# A nanobody against a Nitratireductor response regulator

The site on this Nitratireductor response regulator poses a problem of mixed chemistry. A helical stretch presents leucine, isoleucine and methionine right beside acidic and amide side chains, and a neighboring proline-containing loop leads into more acidic residues. A binder has to cover the hydrophobic groups while leaving the polar ones either water or a suitable partner.

Target sequence: MKQKLLDGLQIMLVEEEALIAMDMEQLCYDNGAARVVTFGTLSSAAAHAATASVDAAILDIRLQGQWATELGHTLAARQVPFIFATSYTDAEPIFTEFPGAIIVPKPYSDTELMQALVQATRTVRSRESS

Starting nanobody: QVQLQESGGGLVQAGDSLRLSCAASGRTFSIRTMGWFRQAPGKEREFVAGINWSGDGTHYADFVKGRFTISRDNVKNTVYLQMNSLKPEDTAVYYCAARGYGYRSDPSRYASYWGQGTQVTVSS

Co-folded model of the target and the binder:
Amino acid sequence: MKQKLLDGLQIMLVEEEALIAMDMEQLCYDNGAARVVTFGTLSSAAAHAATASVDAAILDIRLQGQWATELGHTLAARQVPFIFATSYTDAEPIFTEFPGAIIVPKPYSDTELMQALVQATRTVRSRESS
Amino acid sequence: QVQLQESGGGLVQAGDSLRLSCAASGRTFSIRTMGWFRQAPGKEREFVAGINWSGDGTHYADFVKGRFTISRDNVKNTVYLQMNSLKPEDTAVYYCAARGYGYRSDPSRYASYWGQGTQVTVSS
Repeated sequence: MKQKLLDGLQIMLVEEEALIAMDMEQLCYDNGAARVVTFGTLSSAAAHAATASVDAAILDIRLQGQWATELGHTLAARQVPFIFATSYTDAEPIFTEFPGAIIVPKPYSDTELMQALVQATRTVRSRESS
Repeated sequence: QVQLQESGGGLVQAGDSLRLSCAASGRTFSIRTMGWFRQAPGKEREFVAGINWSGDGTHYADFVKGRFTISRDNVKNTVYLQMNSLKPEDTAVYYCAARGYGYRSDPSRYASYWGQGTQVTVSS
């Protein structure tokens, strides 16, 4: 792995639990992110995802009782790489809608979350990476 | 494994200040993020403020921005909430919360810890 995994990237986080979101934010900055923008609701995240410059995103699968499927489709349509970080590892409807999506179950380690995010960026952006 | 003990609550007048403290004990080396939540009668518990391990990353709920300041002392394993310009709508039980890594045998598990709460009452 390269030394600064997220060097210079703009990261979007979608997590309703404020202290968990702060943990994720700090981890992204520790790994070189240039900017991290955090949302606790799907509606505020969707507004940002529709227009803003985002290099990669971390999403929970479900917020406030709602599935993040629409947000995932918005990001996918804009070719923004993302991962799911969630307690809902058996959420088959989400897995069906996003086959091949990287899902990081909670609880996770710092290394697991960061490696997953980087892998997602390589999958979307990469042509012939070695 | 981590115990949190709040102190500093009480009855004050609108416009007054209070400083809440939350002391952590037990396996404190595993604690990362700490914060404050509050719950008024008949309402859901809501986030107030959070602070990361190093103390330089803070977040505040919109309703308290500019009036409250969170800080921590990692030598004392204590987090503080300085509450200024208190309003009657700040009346609530204030809870300390912490998140940290799990045991060495399961380091990927995050655990959440909660204090018992301290009452803050702001009279008009």

Numbering runs sequentially along each chain and follows no antibody scheme. All structures here, and all gains, losses or ties in binding, are computed rather than measured.

In the starting model, the nanobody's framework residues Phe37 and Phe47 rest against target Leu19 and Ala18, respectively. Binder Thr33, His59 and Arg99 share the cover of target Leu19, Ile20 and Met22, while CDR3 also reaches target Pro107 and Ser109. Salt bridges join binder Arg99 to target Asp23 and binder Arg32 to target Asp110. Each round is compared with the reference, the best design up to that point, and the replacements are always in the binder.

## Round 1: Gly50Val

Taken alone, the Gly50Val variant may well bind far less tightly than the reference, by prediction. Gly50, in CDR2, just grazes target Leu19 and Met22. Valine would seem a natural match for those hydrophobic neighbors, yet the variant cannot be placed reliably on the target. The likely explanation is that there is no room for a side chain here.

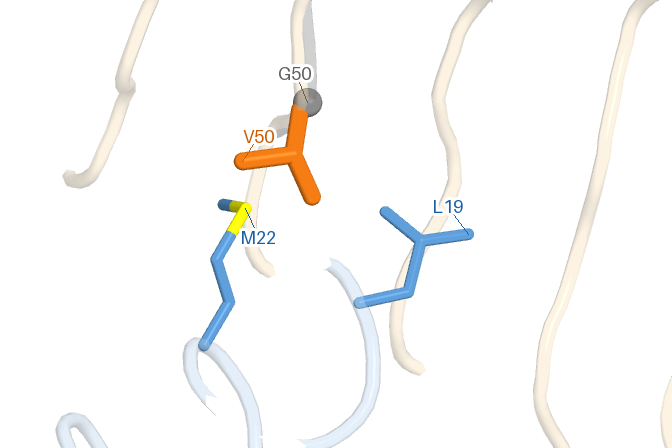
Gly50Val near target Leu19 and Met22, with the variant laid onto the earlier pose, the old residue in gray, the new in orange and the target's residues in blue. Dashes in these pictures mark polar contacts in a single prediction; the text goes by what most predictions agree on, which may be fewer bonds.

## Round 2: Gly50Asp

Judged against the reference, Gly50Asp is predicted to confer greatly diminished binding. The glycine's light contact with target Leu19 and Met22 again gives way to an uncertain complex. Burying a carboxylate beside those residues would be costly, but since valine also fares badly, size is the simpler common explanation.

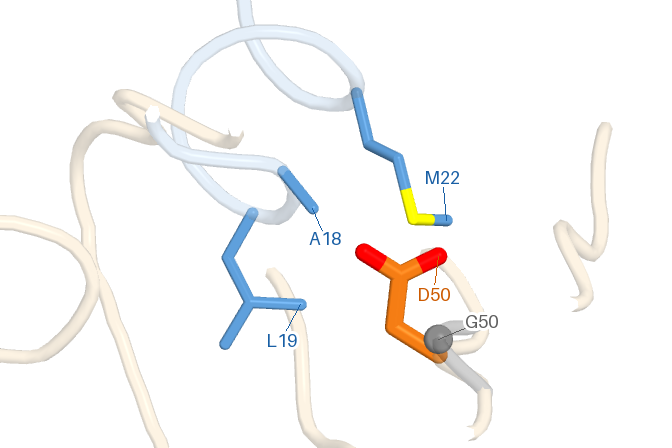
Gly50Asp laid onto the earlier pose, with target Ala18, Leu19 and Met22.

## Round 3: Arg99Lys

The predicted effect of Arg99Lys on binding is detrimental. In CDR3, Arg99 lies against target Leu19 and Ile20 and forms a salt bridge with Asp23, whereas lysine keeps only the Ile20 contact. The nanobody settles in a different position, where its Arg32 pairs with target Asp23 and its Thr33 loses the hydrogen bond to that residue. Positive charge alone is apparently insufficient. Arginine's longer reach and flat guanidinium group probably let it cover the hydrophobic patch and meet the carboxylate at once.

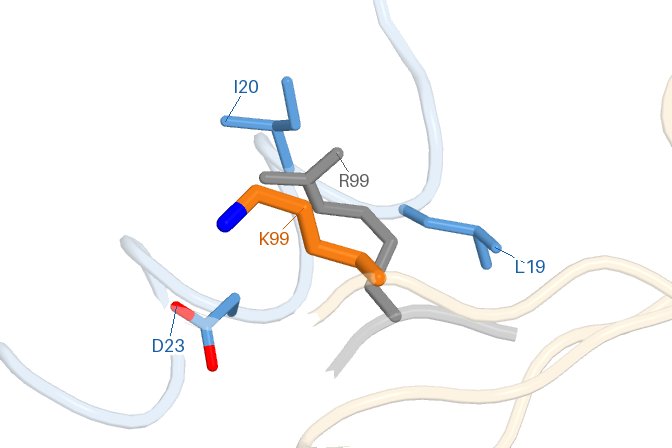
Arg99Lys with target Leu19, Ile20 and Asp23.

## Round 4: Ser30Gly/Gly57Ile

The Ser30Gly/Gly57Ile variant is predicted to bind more tightly than the reference, and takes its place. Position 30, in CDR1, has no consistent contact with the target as either residue. In CDR2, Gly57 brushes target Met22, and isoleucine extends that light touch to Gln26. A little extra burial could help, as could altered CDR1 flexibility, but the contacts hardly explain the gain and neither replacement can be credited separately.

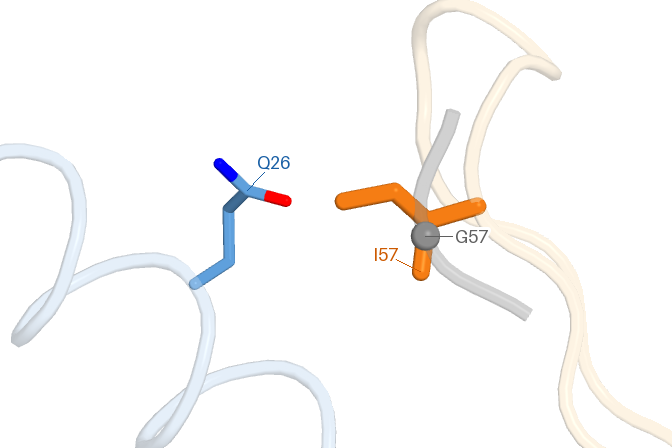
Gly57Ile with target Gln26.

## Round 5: Gly50Tyr

Judged against the new reference, Gly50Tyr confers a large predicted loss of binding. Where glycine lies close to target Leu19 and Met22, tyrosine leaves no dependable binding arrangement. An aromatic ring often pairs well with methionine, but only if it fits, and this position seems too confined.

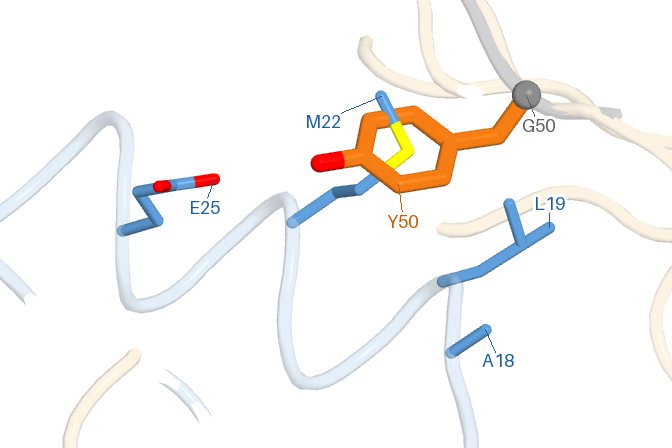
Gly50Tyr laid onto the earlier pose, with target Ala18, Leu19, Met22 and Glu25.

## Round 6: Gly35Ile/Ala111Ile

The computed effect of Gly35Ile/Ala111Ile on binding is strongly detrimental. Gly35, at the end of CDR1, lightly touches target Leu19, while Ala111 in CDR3 makes no lasting target contact. With both enlarged, the model finds no convincing complex. Ile35 may occupy space that target Leu19 needs, though Ile111 could also disturb the fold of CDR3.

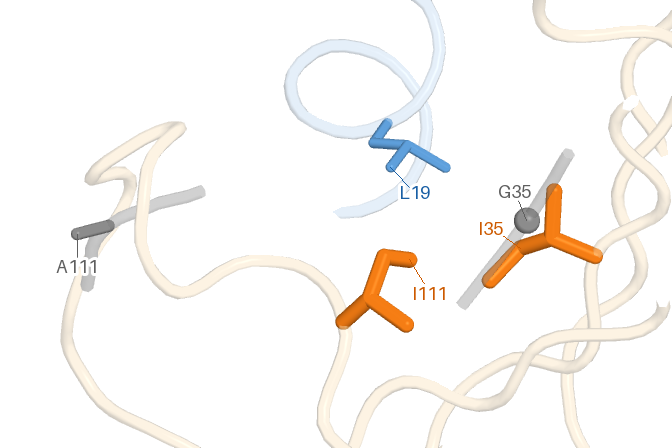
Gly35Ile/Ala111Ile with target Leu19.

## Round 7: Gly50Ile

Taken alone, the Gly50Ile variant may well bind much more weakly than the reference in the prediction. The glycine's close approach to target Leu19 and Met22 is once more replaced by an unresolved binding mode. Aliphatic, acidic and aromatic replacements all share this result, which suggests that glycine contributes by leaving room for the target helix.

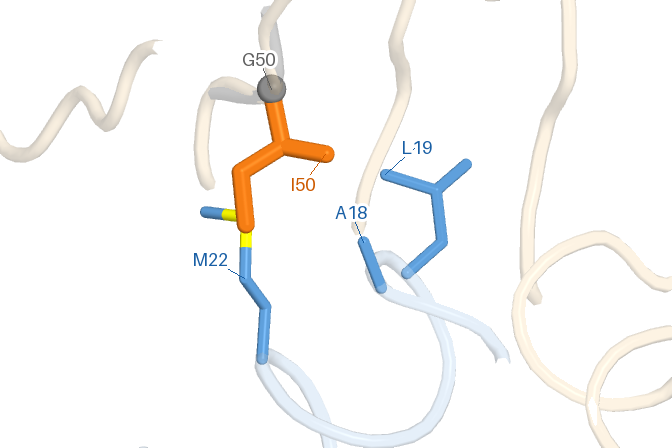
Gly50Ile laid onto the earlier pose, with target Ala18, Leu19 and Met22.

## Round 8: Asn52Phe/Ser108Gly

Judged against the reference, Asn52Phe/Ser108Gly is expected to confer much weaker binding. Asn52, in CDR2, hydrogen-bonds to target Gln26. Phenylalanine lies against Met22 and Gln26 but cannot supply that bond. Binder position 108, in CDR3, only skims target Tyr108 and Ser109 before and after.

Elsewhere, binder Tyr110 gains a hydrogen bond to target Asp110. However, binder His59 loses its bond to target Glu25, Thr33 its packing with target Leu19, and Arg99 its packing with target Asp23. The ring may be unsettling the fit along the helix, although a looser CDR3 from the new glycine could contribute.

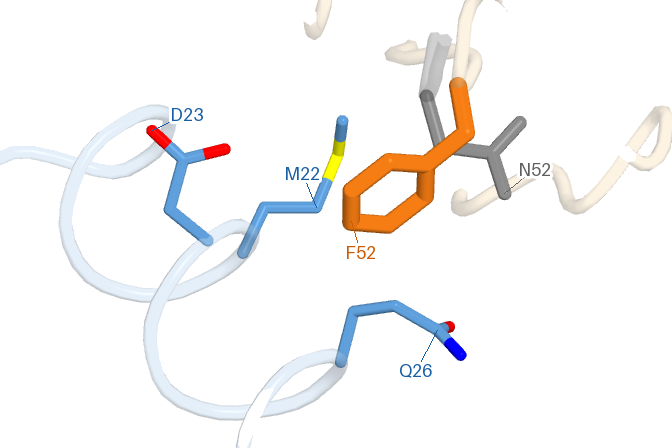
Asn52Phe with target Met22, Asp23 and Gln26.

## Round 9: Gly35Val/Tyr103Val

The effect of Gly35Val/Tyr103Val on modelled binding is severely detrimental. In the reference, Gly35 borders target Leu19 and Tyr103, in CDR3, rests against target Pro107. The variant has no trustworthy placement. Crowding at position 35 would agree with round 6, but the loss of an aromatic ring against proline, usually a favorable pairing, is also a plausible cause.

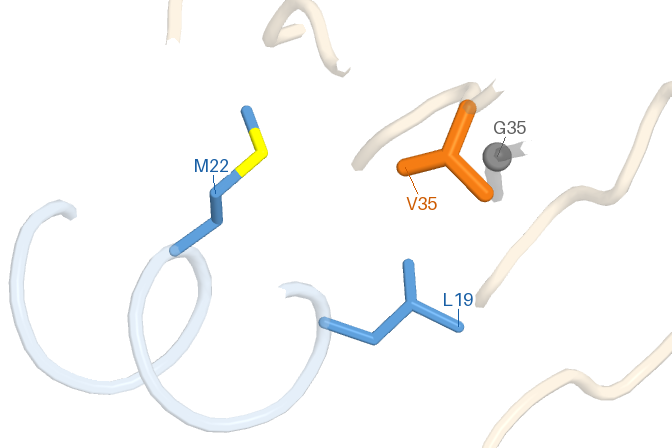
Gly35Val with target Leu19 and Met22.

## Round 10: Thr33Ser/Ser108Tyr

The Thr33Ser/Ser108Tyr variant may well bind more tightly, according to the prediction, and becomes the reference. Thr33, in CDR1, contacts target Leu19 and Met22 and hydrogen-bonds to Asp23. Serine gives up the packing, keeps the Asp23 bond and adds one to the backbone of Leu19. Binder Tyr108, despite its size, only grazes target Tyr108 and Ser109, as the serine does.

Binder Ile57 now meets target Tyr29, and binder His59 gains packing with target Glu25. At the loop, binder Tyr103 loses its packing with target Pro107, and binder Arg109 with target Tyr108. Removing threonine's methyl group may let the hydroxyl sit closer to the helix, but the gain belongs to the pair of replacements.

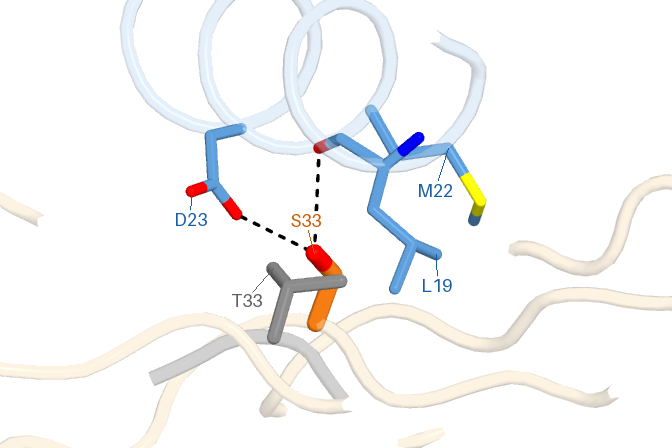
Thr33Ser with target Leu19, Met22 and Asp23.

## Round 11: Asn52Ile

Judged against this reference, Asn52Ile is predicted to diminish binding sharply. Like phenylalanine, isoleucine trades the hydrogen bond to target Gln26 for packing with Met22 and Gln26. Binder Ser33 also loses its bond to the target Leu19 backbone, Ile57 its contact with target Tyr29, and Arg32 its packing with target Asp23. This time the replacement is isolated. The small polar amide seems to help seat the nanobody on the helix in a way that added hydrophobic contact does not.

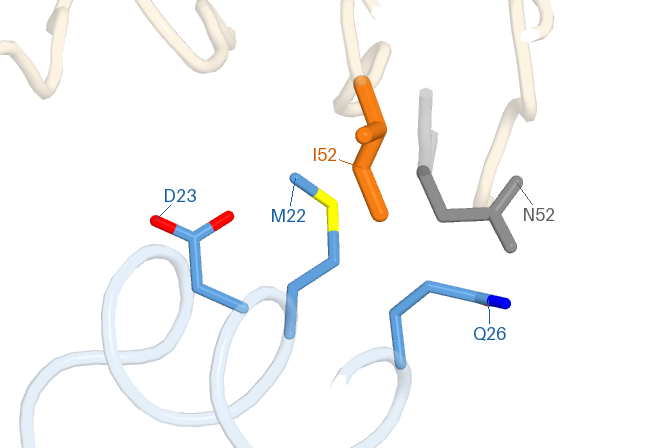
Asn52Ile with target Met22, Asp23 and Gln26.

## Round 12: Arg109Ser

The predicted effect of Arg109Ser on binding is favorable, and the variant becomes the reference. Binder Arg109, in CDR3, contacts target Pro107, hydrogen-bonds to its backbone and forms a salt bridge with Glu112. Serine retains only the packing, but binder Arg104 takes over both polar interactions, and binder Pro107 comes to rest against target Ser109. The two arginines may have been competing for one spot, with Arg104 better placed to fill it. A residue with good contacts can thus be dispensable when a neighbor can stand in.

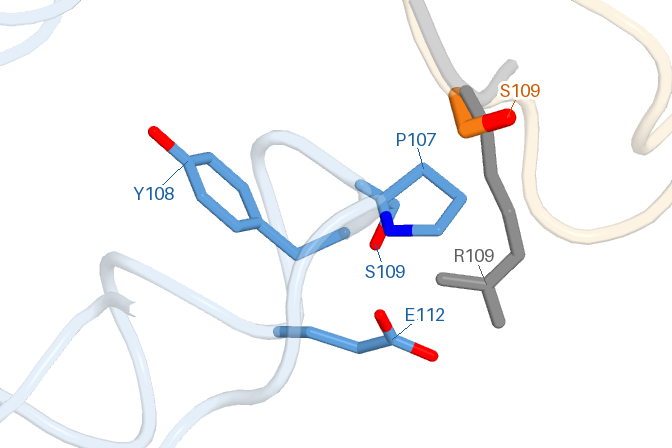
Arg109Ser with target Pro107, Tyr108, Ser109 and Glu112.

## Round 13: Gly35Glu/Ala97Tyr

The Gly35Glu/Ala97Tyr variant is computed to bind far less tightly than the reference. Gly35 and Ala97, the latter at the base of CDR3, both sit at the edge of target Leu19, and enlarging them leaves no well-defined complex. They probably line the hollow that receives the leucine. Every replacement of Gly35 tried fits that reading, though each comes with a second change.

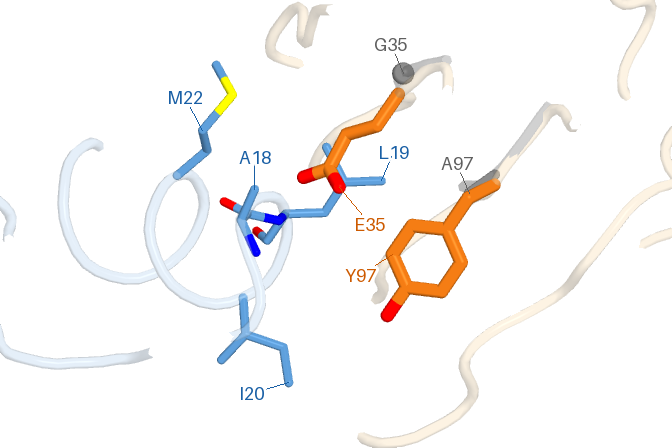
Gly35Glu/Ala97Tyr laid onto the earlier pose, with target Ala18, Leu19, Ile20 and Met22.

## Round 14: Arg32Lys/His59Tyr

Judged against the reference, Arg32Lys/His59Tyr confers greatly reduced binding in the model. Arg32, in CDR1, lies against target Asp23 and forms a salt bridge with Asp110, while lysine holds no stable contact. His59, in CDR2, touches target Met22 and Glu25 and hydrogen-bonds to the latter, while tyrosine keeps only Met22.

Binder Tyr110 gains packing with target Asp110, but binder Ser33 and Arg104 lose their bonds to the target backbone, and Ile57 leaves target Tyr29. Both replacements look conservative, yet each loses an acidic partner, so either could be responsible.

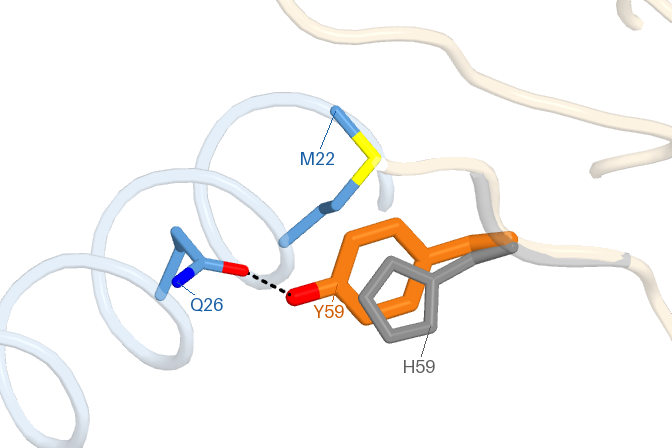
His59Tyr with target Met22 and Gln26, the old binder laid onto the new pose.

## Round 15: Asn52Ile/Tyr108Asn

The expected effect of Asn52Ile/Tyr108Asn on binding is strongly detrimental. Ile52 again contacts target Met22 and Gln26 at the expense of the hydrogen bond. Binder Tyr108 skims target Tyr108, Ser109 and Asp110, and asparagine reaches only the first two. Binder Ser33 and Arg104 lose their bonds to the target backbone, and His59 its packing with target Glu25. Given round 11, Asn52Ile may suffice to explain the loss, leaving the part played by Tyr108Asn unknown.

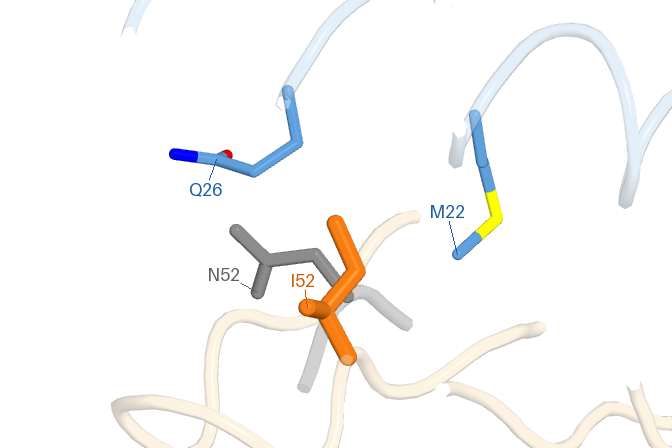
Asn52Ile with target Met22 and Gln26.

## The resulting design

The best design is the reference from round 12, which carries Ser30Gly/Thr33Ser/Gly57Ile/Ser108Tyr/Arg109Ser. It is predicted to bind far better than the starting nanobody, and its interface is modelled with confidence.

Final sequence: QVQLQESGGGLVQAGDSLRLSCAASGRTFGIRSMGWFRQAPGKEREFVAGINWSGDITHYADFVKGRFTISRDNVKNTVYLQMNSLKPEDTAVYYCAARGYGYRSDPYSYASYWGQGTQVTVSS

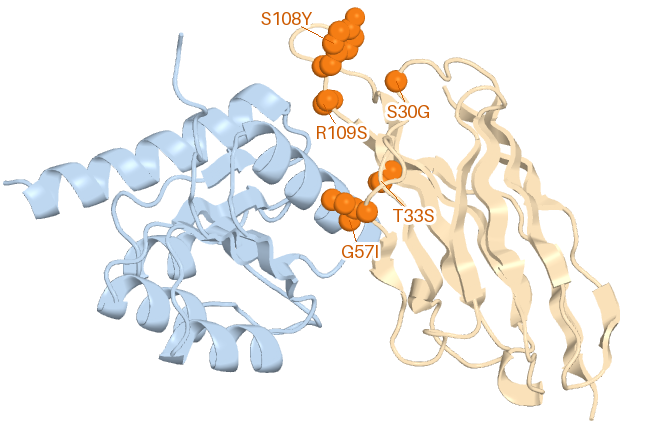
The whole final complex, with the target in pale blue, the binder in pale orange and the side chains that differ from the start as orange spheres.

## What this target wants from a binder

The predictions favor a close fit around target Ala18, Leu19, Ile20 and Met22. Binder Phe37 and Phe47 provide aromatic cover, and glycine at 50 appears to provide clearance. Keeping Gly35 and Ala97 small is also favored, though that evidence comes only from paired replacements.

Around this patch, the models favor specific polar partners. Binder Arg99 spans target Leu19, Ile20 and Asp23, a small hydroxyl at 33 bonds to target Asp23 and the Leu19 backbone, and the amide of Asn52 meets target Gln26. Binder His59 pairs with target Glu25 and Arg32 with target Asp110, while Ile57 adds hydrophobic contact with target Tyr29. At the target's loop, the preferred arrangement has binder Tyr103 against target Pro107, with serine at binder position 109 and Arg104 engaging the target Pro107 backbone and Glu112.

The predictions argue against adding bulk beside target Leu19, making binder position 52 hydrophobic, or treating lysine as equivalent to arginine at 99.